The binder covered a surface of a DUF6438 domain-containing protein from Cyanophyceae formed by a short helix, the loop after it, a second helix and neighbouring strands. Exposed hydrophobic side chains there were bordered by arginines. The binder was a helical minibinder of 90 residues. All structures and outcomes below were computed, and none was measured experimentally.

Target sequence: MQFPMFLSLGLLLALSPNALATSAAMSPFLIADDSTLSAQLFSQPRRGVRQSVVTLERTACFGFCPMYKLTIYADGRVIYEGNQFVKVKGIKTTRISPLKARQLMLEFQRMQYFNLQDRYEGGPTDAPSAITSFQMGRRFKTVHHYLASPDAPQTLTDLEAKIDATVNVQQWIGLDAIINVHHVDWDGK

Starting binder: MSLKEIAKQLEKVAKEDPEEFKESLVALLFNGYFDEEDEELEELANSVIKILKEIYGIEVKSLEELSIGASGGLESPEYKEIFEKYAKKQ

Structure prediction before any mutation:
């Protein structure tokens, strides 16, 4: 057997940071179980196919509302960006199981996310917004949820909390911040 | 991996490991493989529909129904019983 792993390792030294990260991810020590078809399909999407992705952004309020953005891919990659009133500022990455990411995306379908209004507005002016988006196939939707809105369905608020829980966002924003996000009644209903 | 190789492996997996077949359908759904506006992806979906009918006896009449079934129907009692039955036979 002639040397493909050895050449891959040599390629690490000559390449950009992306190529180095790719080579490290493909090293024998870092390759998890690539034998299953599902694992291969999740880790290597076909060119031109749009992988499903969920995003959540929580915005400023009048007060100490945590400001951050989450991006969750169907393959389990997570990107967190902490802006203000969070324990961890800046960009952090992690990975959750593709099963957890997929279960979250099934919840988007179960609550009929693509049928929601594009915007839920109204109410007192001092509340934050939760801005979500969901990509599945060719379908893409962004929902702007001003949290004081009297018109937003509770299923949307529950979904926003499920996004936070799926990645254990408390690890980055802190316990006090997660309590403020989920336990303040913004909608005045 | 080419779409023809995916279809070939799906047929093999459907016969040998029904739980892995279910997981593969969900992976296809969430990576955008069920897309009626792309002729090659439509051919893959038709292969999946054929596998469901011929191996599992599950009737799916369209790409839209396949996408709904893959996202929600994997958890329905009807599909769960069928997949569990074939998993025990393997």
């Amino acid at each position: 057997m002639q040397f493909p792993m050895f050449l891959s390792l040599g390629l690490l030294l000559a390449l950009s940071p992306n190529a180095l990260a790719t080579s490290a991810a493909m090293s024998p020590f870092l390759i998890a179980d690539d034998s299953t078809l599902s694992a291969q399909l999740f880790s290597q999407p076909r060119r031109g196919v749009r992988q499903s992705v969920v995003t959540l952004e929580r915005t400023a309020c009048f007060g100490f509302c945590p400001m951050y953005k989450l991006t969750i891919y169907a393959d389990g990659r997570v990107i967190y960006e902490g802006n203000q009133f969070v324990k961890v500022k800046g960009i952090k990455t992690t990975r959750i199981s593709p099963l957890k990411a997929r279960q979250l995306m099934l919840e988007f379908q179960r609550m009929q996310y693509f049928n929601l209004q594009d915007r839920y507005e109204g109410g007192p002016t001092d509340a934050p917004s939760a801005i979500t988006s969901f990509q599945m196939g060719r379908r893409f939707k962004t929902v702007h949820h001003y949290l004081a809105s009297p018109d937003a369905p509770q299923t949307l608020t529950d979904l926003e909390a499920k996004i936070d829980a799926t990645v254990n966002v408390q690890q980055w924003i802190g316990l006090d911040a997660i309590i403020n996000v989920h336990h303040v009644d913004w909608d005045g209903k | 991996m080419s779409l023809k190789e995916i279809a070939k492996q799906l047929e093999k997996v459907a016969k040998e490991d029904p739980e892995e077949f279910k997981e593969s359908l969900v992976a296809l759904l969430f990576n955008g493989y069920f897309d009626e506006e792309d002729e090659e992806l439509e051919e893959l979906a038709n292969s999946v529909i054929k596998i469901l009918k011929e191996i599992y006896g599950i009737e799916v009449k369209s790409l839209e129904e396949l996408s709904i079934g893959a996202s929600g129907g994997l958890e329905s009692p009807e599909y769960k019983e069928i997949f569990e039955k074939y998993a025990k036979k393997q």

Initially, binder helix 1 lay against target Leu37 and Leu41, helix 2 reached across to target Arg102 and Met136, and acidic residues beyond it paired with target Arg46 and Arg138. Every mutation below was made in the binder.

## Trial 1

Leu74→Pro changed a loop residue with no steady target contact. The model expected binding to rise, and the mutation was kept. Pro74 only grazed target Leu11, but the pose shifted and binder Asn31 gained a hydrogen bond to the backbone of target Phe42. Proline may have helped indirectly by stiffening the loop.

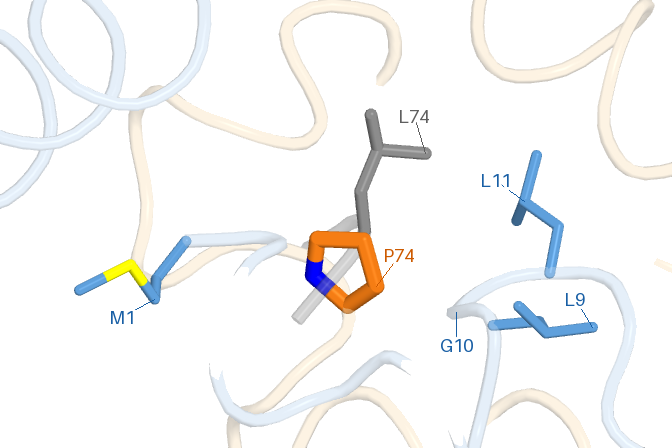
Leu74→Pro near target Leu9, Gly10 and Leu11, with the old side chain gray, the new one orange and target residues blue. Dashes in these pictures mark polar contacts in a single prediction; the description keeps to bonds found in a majority of the models.

## Trial 2

Ile6→Leu/Asp17→Asn/Ser24→Thr altered helices 1 and 2 and the loop between them. Ile6 had touched target Leu41, Asp17 had no steady partner, and Ser24 had touched target Leu37 and hydrogen-bonded to the Ser38 backbone. The variant was predicted to be less able to bind. Leu6 added contact with Leu37, but Thr24 and binder Glu20 both lost their bonds to Ser38. Threonine's extra methyl may have crowded this site, although it was not tested alone.

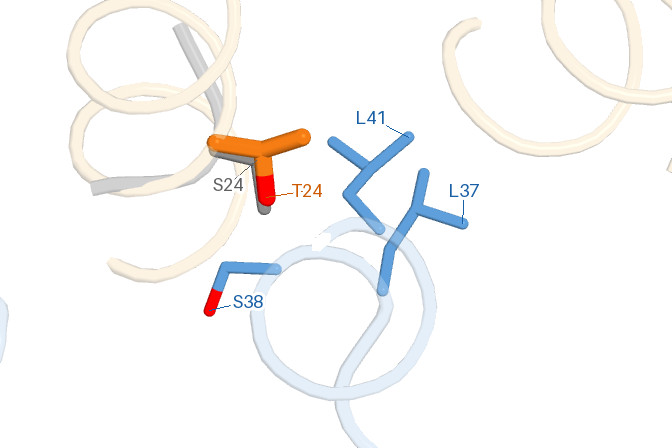
Ser24→Thr beside target Leu37, Ser38 and Leu41.

## Trial 3

In Glu19→Ala/Ser24→Asn/Tyr33→Asn, Glu19 had grazed target Leu12 and Ser24 had bonded to target Ser38. Tyr33, in the loop after helix 2, had rested on target Arg46 and hydrogen-bonded to the Gln44 backbone. The computed effect, relative to the best design so far, was a large reduction in binding. No reliable complex emerged, so the cause could not be located.

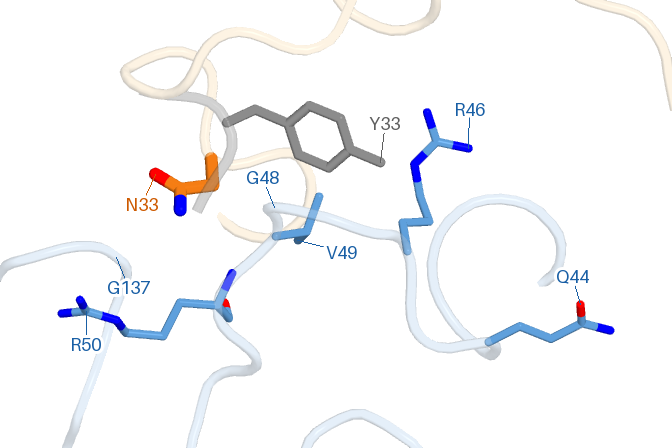
Tyr33→Asn with target Gln44, Arg46 and Val49.

## Trial 4

Leu3→Tyr/Leu28→Tyr/Leu29→Phe replaced a helix 1 leucine that skimmed target Arg46 and two helix 2 leucines that touched target Leu41 and Met136, respectively. The model expected binding to fall sharply and could not place the binder with confidence. Three aromatic rings may have been too bulky together.

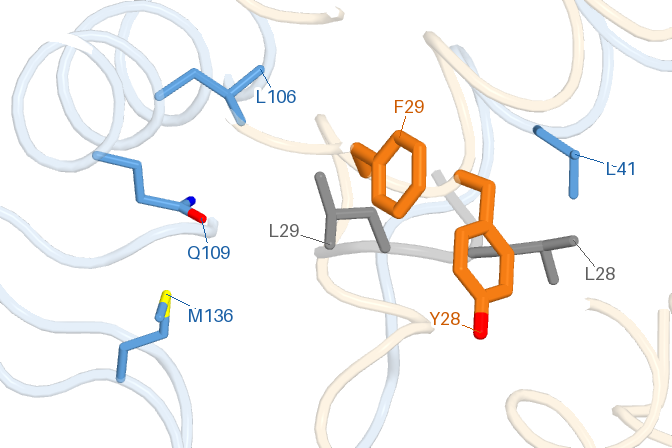
Leu28→Tyr and Leu29→Phe with target Leu41, Leu106, Gln109 and Met136.

## Trial 5

Phe83→Tyr added a hydroxyl to a helix 5 residue with no steady target contact. This was predicted to leave the binder less able to bind. Tyr83 found no partner either, but the pose shifted and binder Phe30 and Asn31 lost contacts with target Phe42. How the hydroxyl caused this was unclear.

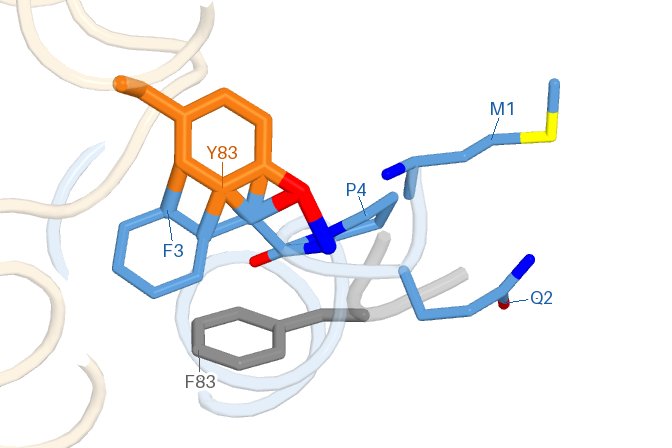
Phe83→Tyr with target Met1, Gln2, Phe3 and Pro4.

## Trial 6

Ile6→Trp enlarged the helix 1 side chain lying against target Leu41. Its modelled effect was to reduce binding. Trp6 kept that contact and reached target Gln44, while the pose shifted and binder Met1 lost its contacts. The large indole probably fitted less well against the short target helix.

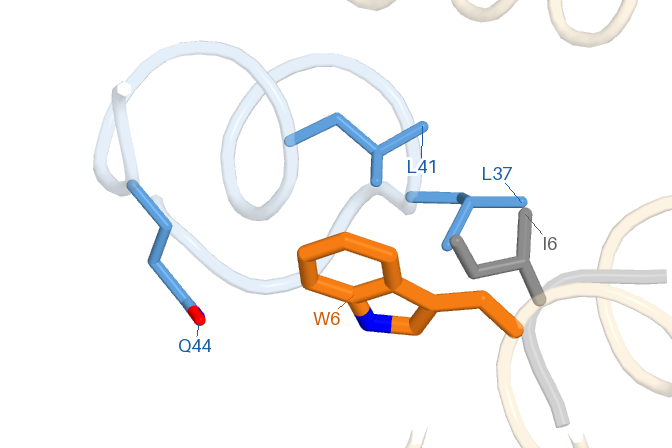
Ile6→Trp beside target Leu37, Leu41 and Gln44.

## Trial 7

In Leu10→Arg/Tyr33→Phe/Phe83→Tyr, Leu10 of helix 1 had touched target Leu37, Tyr33 had engaged target Gln44 and Arg46, and Phe83 had no steady partner. The model expected a steep fall in binding and gave no dependable pose. Placing a charge against a leucine and removing a bonding hydroxyl were both plausible costs, added to a mutation already unfavorable alone.

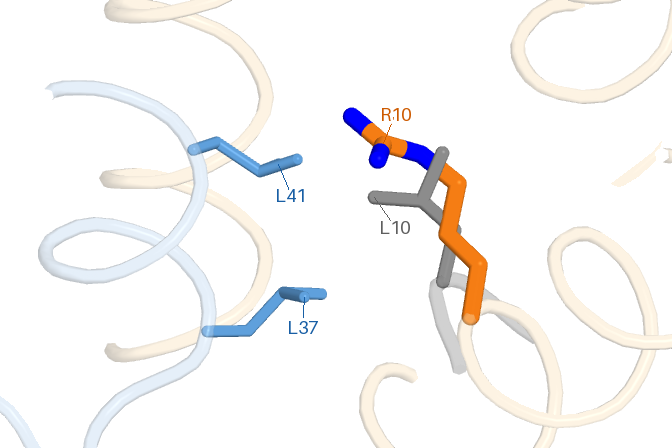
Leu10→Arg, laid onto the earlier pose, with target Leu37 and Leu41.

## Trial 8

Ile6→Leu/Asp17→Asn/Gly69→Phe combined two mutations from trial 2 with one in helix 4. Only Ile6 had a steady partner, target Leu41. The variant was predicted to be much better able to bind, and all three mutations were carried forward.

Leu6 touched both target Leu37 and Leu41, while Asn17 and Phe69 made no steady contact. In the shifted pose, the backbones of binder Gly32 and Ser71 gained hydrogen bonds to target Arg46 and Arg110, respectively. Replacing flexible glycine may have steadied helix 4, but no variant isolated that effect.

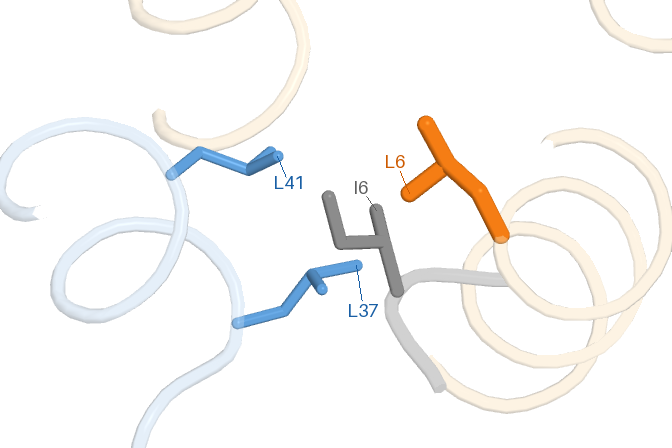
Ile6→Leu beside target Leu37 and Leu41.

## Trial 9

Val48→Ala/Leu63→Thr/Tyr79→Phe changed residues in helices 3, 4 and 5, none in steady contact with the target. The computed result was much weaker binding than for the best design so far. The replacements made no steady contacts either, yet the pose moved and binder Leu29 lost target Gln109. The smaller side chains may have loosened the binder's own packing.

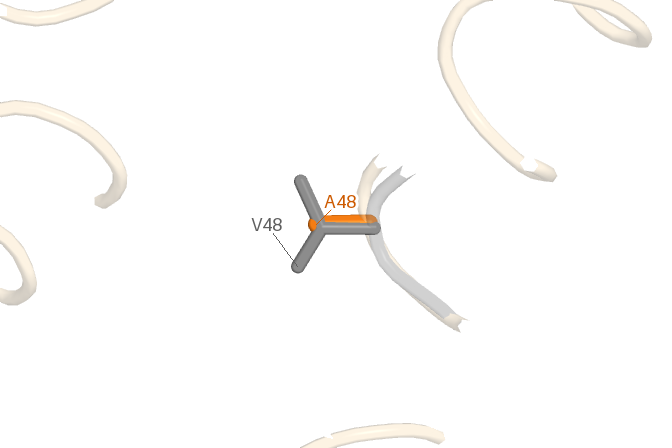
Val48→Ala, with no target residue near enough to be drawn.

## Trial 10

Glu20→Arg reversed the charge of a helix 2 residue that had touched target Thr36 and hydrogen-bonded to the Leu37 backbone and to Ser38, through both its backbone and side chain. The model expected binding to fall steeply. The binder adopted a different pose, with Arg20 bonded to the backbone of target Phe29. Glutamate had probably capped the start of the short target helix by accepting hydrogen bonds, which arginine's side chain cannot do.

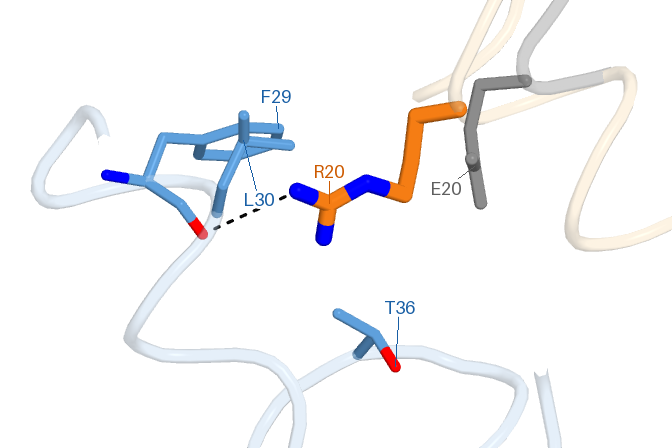
Glu20→Arg with target Phe29, Leu30 and Thr36.

## Trial 11

In Leu29→Phe/Val48→Ala/Ser71→Gly, Leu29 had touched target Gln109 and Met136, and Val48 had no steady partner. Ser71, in helix 4, had touched target Gln109 and bonded to Arg110 through its own backbone. The variant was predicted to be far less able to bind. Phe29 retained only Met136, and Gly71 merely brushed target Leu106 and Gln109. A weaker hold on the second target helix was a likely reason, with each mutation's share unresolved.

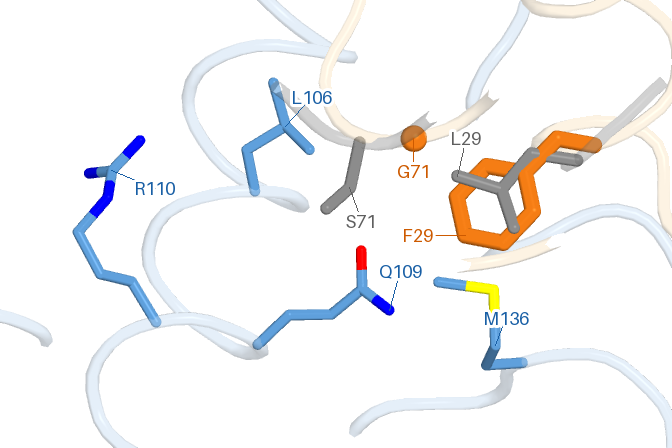
Leu29→Phe and Ser71→Gly with target Leu106, Gln109, Arg110 and Met136.

## Trial 12

Leu41→Glu changed a residue in binder helix 3 that rested against target Arg46. Its predicted effect was to improve binding, and it was retained. Glu41 preserved that contact and formed salt bridges with both target Arg46 and Arg138. A carboxylate apparently suited the space between two positive charges better than a hydrocarbon did.

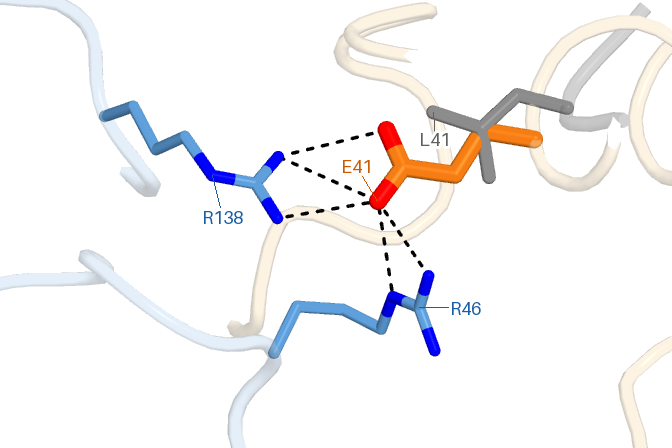
Leu41→Glu with target Arg46 and Arg138.

## Trial 13

In Ser24→Ala/Phe30→Leu/Glu75→Lys, Ser24 had bonded to target Ser38, and the loop residue Glu75 had no steady partner. Phe30, in helix 2, had nestled among target Ser52, Arg102, Met105, Leu106 and Met136, with a backbone bond to Gly137. The model expected binding to drop sharply. Ala24 lost the hydrogen bond, Lys75 grazed target Gln112, and Leu30 reached target Phe42 but lost Arg102, Leu106 and Gly137. Leucine may have underfilled the pocket, though the missing serine hydroxyl could also have mattered.

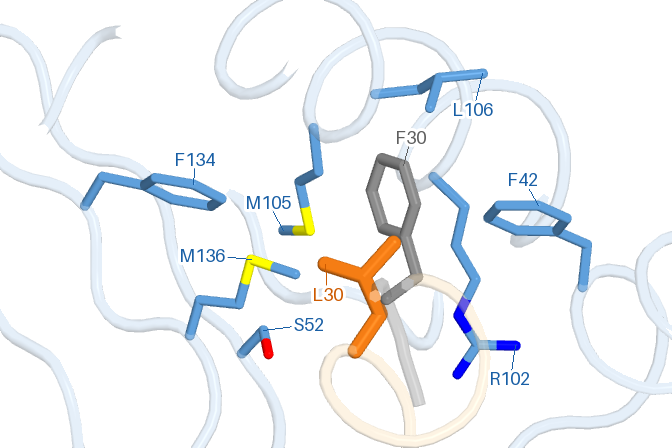
Phe30→Leu among target Phe42, Ser52, Arg102, Met105, Leu106 and Met136.

## Trial 14

Tyr33→Phe removed the hydroxyl from a residue that touched target Leu41 and Arg46 and bonded to the Gln44 backbone. This was predicted to leave the binder much less able to bind. The pose shifted, and Phe33 touched only target Arg47. The hydroxyl probably anchored the ring against the target loop, consistent with the outcomes of trials 3 and 7.

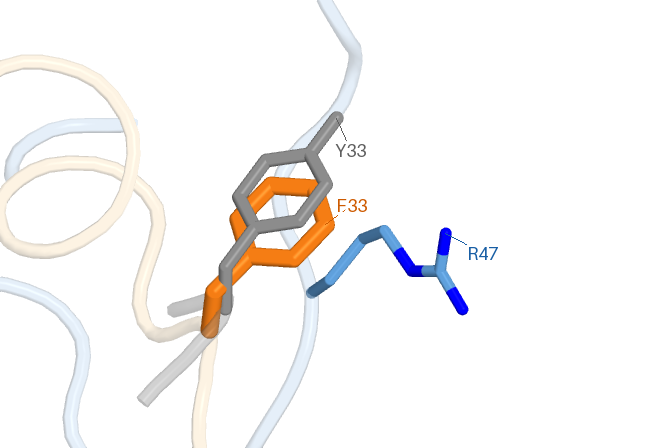
Tyr33→Phe beside target Arg47.

## Trial 15

Ser71→Gln lengthened a residue that touched target Leu106 and Gln109 and bonded through its backbone to Arg110. The computed effect was weaker binding than for the best design so far. Gln71 kept the packing but bonded instead through its side chain to the Arg110 backbone, while binder Val26 and Leu29 lost contact with that same target helix. The longer side chain may have nudged the surfaces apart.

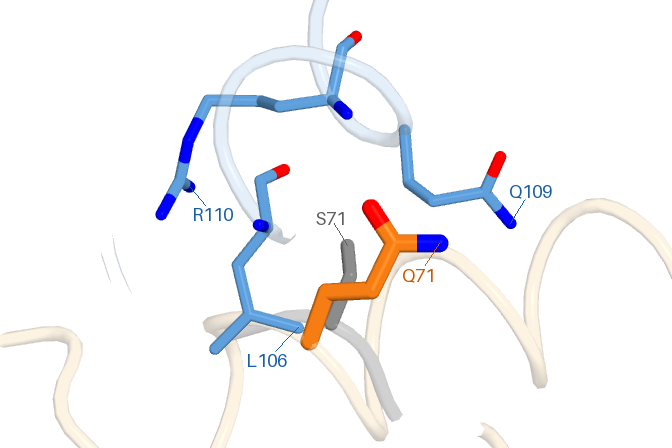
Ser71→Gln with target Leu106, Gln109 and Arg110.

## Trial 16

Glu23→Arg replaced a helix 2 residue that touched target Ser38 and Phe42 and formed a salt bridge with Arg102. The model expected a large fall in binding. Arg23 touched only target Pro28, and binder Val26 also lost Arg102 as the pose shifted. Repulsion between the two arginines was the likely cause.

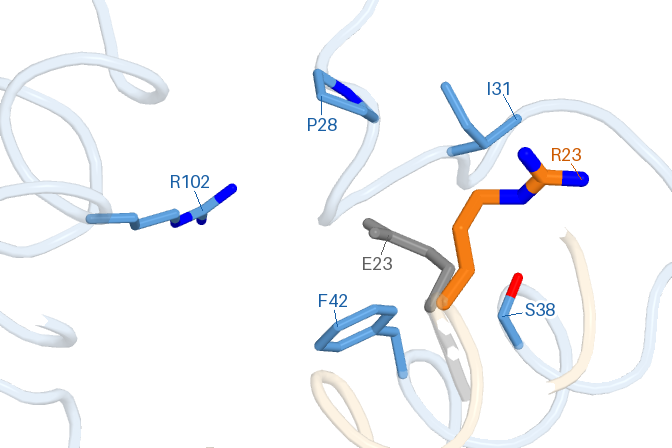
Glu23→Arg with target Pro28, Ser38, Phe42 and Arg102.

## Trial 17

Val13→Tyr enlarged a helix 1 residue in contact with target Leu37. The variant was predicted to be far less able to bind, and its position on the target was uncertain. Tyrosine may not have fitted among the binder side chains already surrounding Leu37.

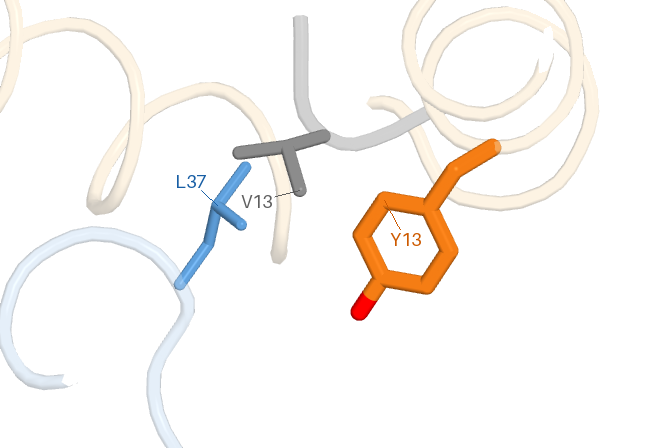
Val13→Tyr, laid onto the earlier pose, with target Leu37.

## Trial 18

In Leu29→Val/Phe30→Met/Ser71→Glu, Leu29 had touched target Gln109 and Met136, Phe30 had filled the pocket by target Met105, and Ser71 had bonded to target Arg110. The modelled effect was a large reduction in binding. Val29 only grazed Gln109, Met30 lost target Ser52, Leu106 and Gly137, and Glu71 lost the Arg110 bond. Binder Glu64 and Ile68 also lost contacts, suggesting a broadly poorer fit that could not be assigned to one mutation.

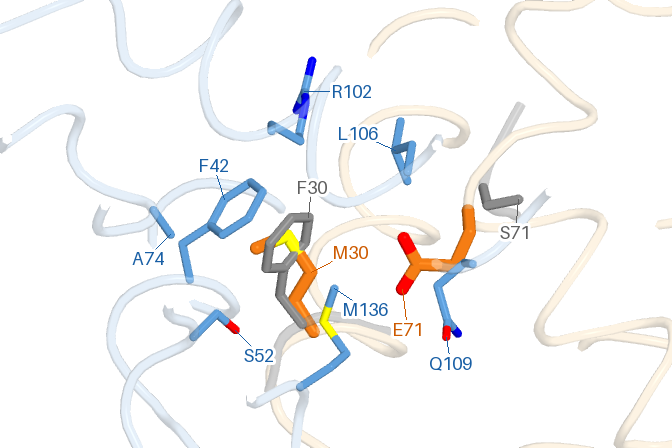
Phe30→Met and Ser71→Glu with target Phe42, Arg102, Leu106, Gln109 and Met136.

## Final design and target preferences

The best design came from trial 12 and carried Ile6→Leu/Asp17→Asn/Leu41→Glu/Gly69→Phe/Leu74→Pro. It had a confidently modelled interface and was predicted to bind far better than the starting design.

Final binder: MSLKELAKQLEKVAKENPEEFKESLVALLFNGYFDEEDEEEEELANSVIKILKEIYGIEVKSLEELSIFASGGPESPEYKEIFEKYAKKQ

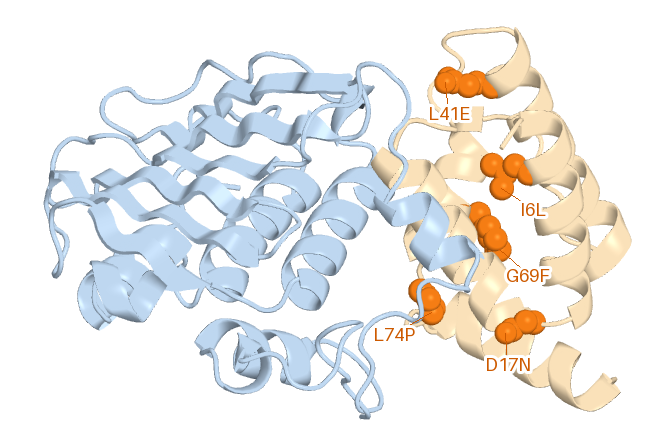
The final complex, with the target pale blue, the binder pale orange and the side chains that differ from the start as orange spheres.

The predictions favored aliphatic side chains at binder positions 6, 10 and 13, around target Leu37 and Leu41. They also favored acids: Glu20 at the start of the short target helix, Glu23 opposite target Arg102, and Glu41 between target Arg46 and Arg138. Tyr33 appeared to need its hydroxyl, and the small Ser71 suited the second target helix. Ser24, Leu29 and the pocket-filling Phe30 seemed worth keeping, although they were only changed alongside other residues.

The predictions disfavored arginine at binder positions 20 and 23, large aromatics at 6 and 13, and trimming hydrophobic residues away from the interface, where changes could still shift the whole pose.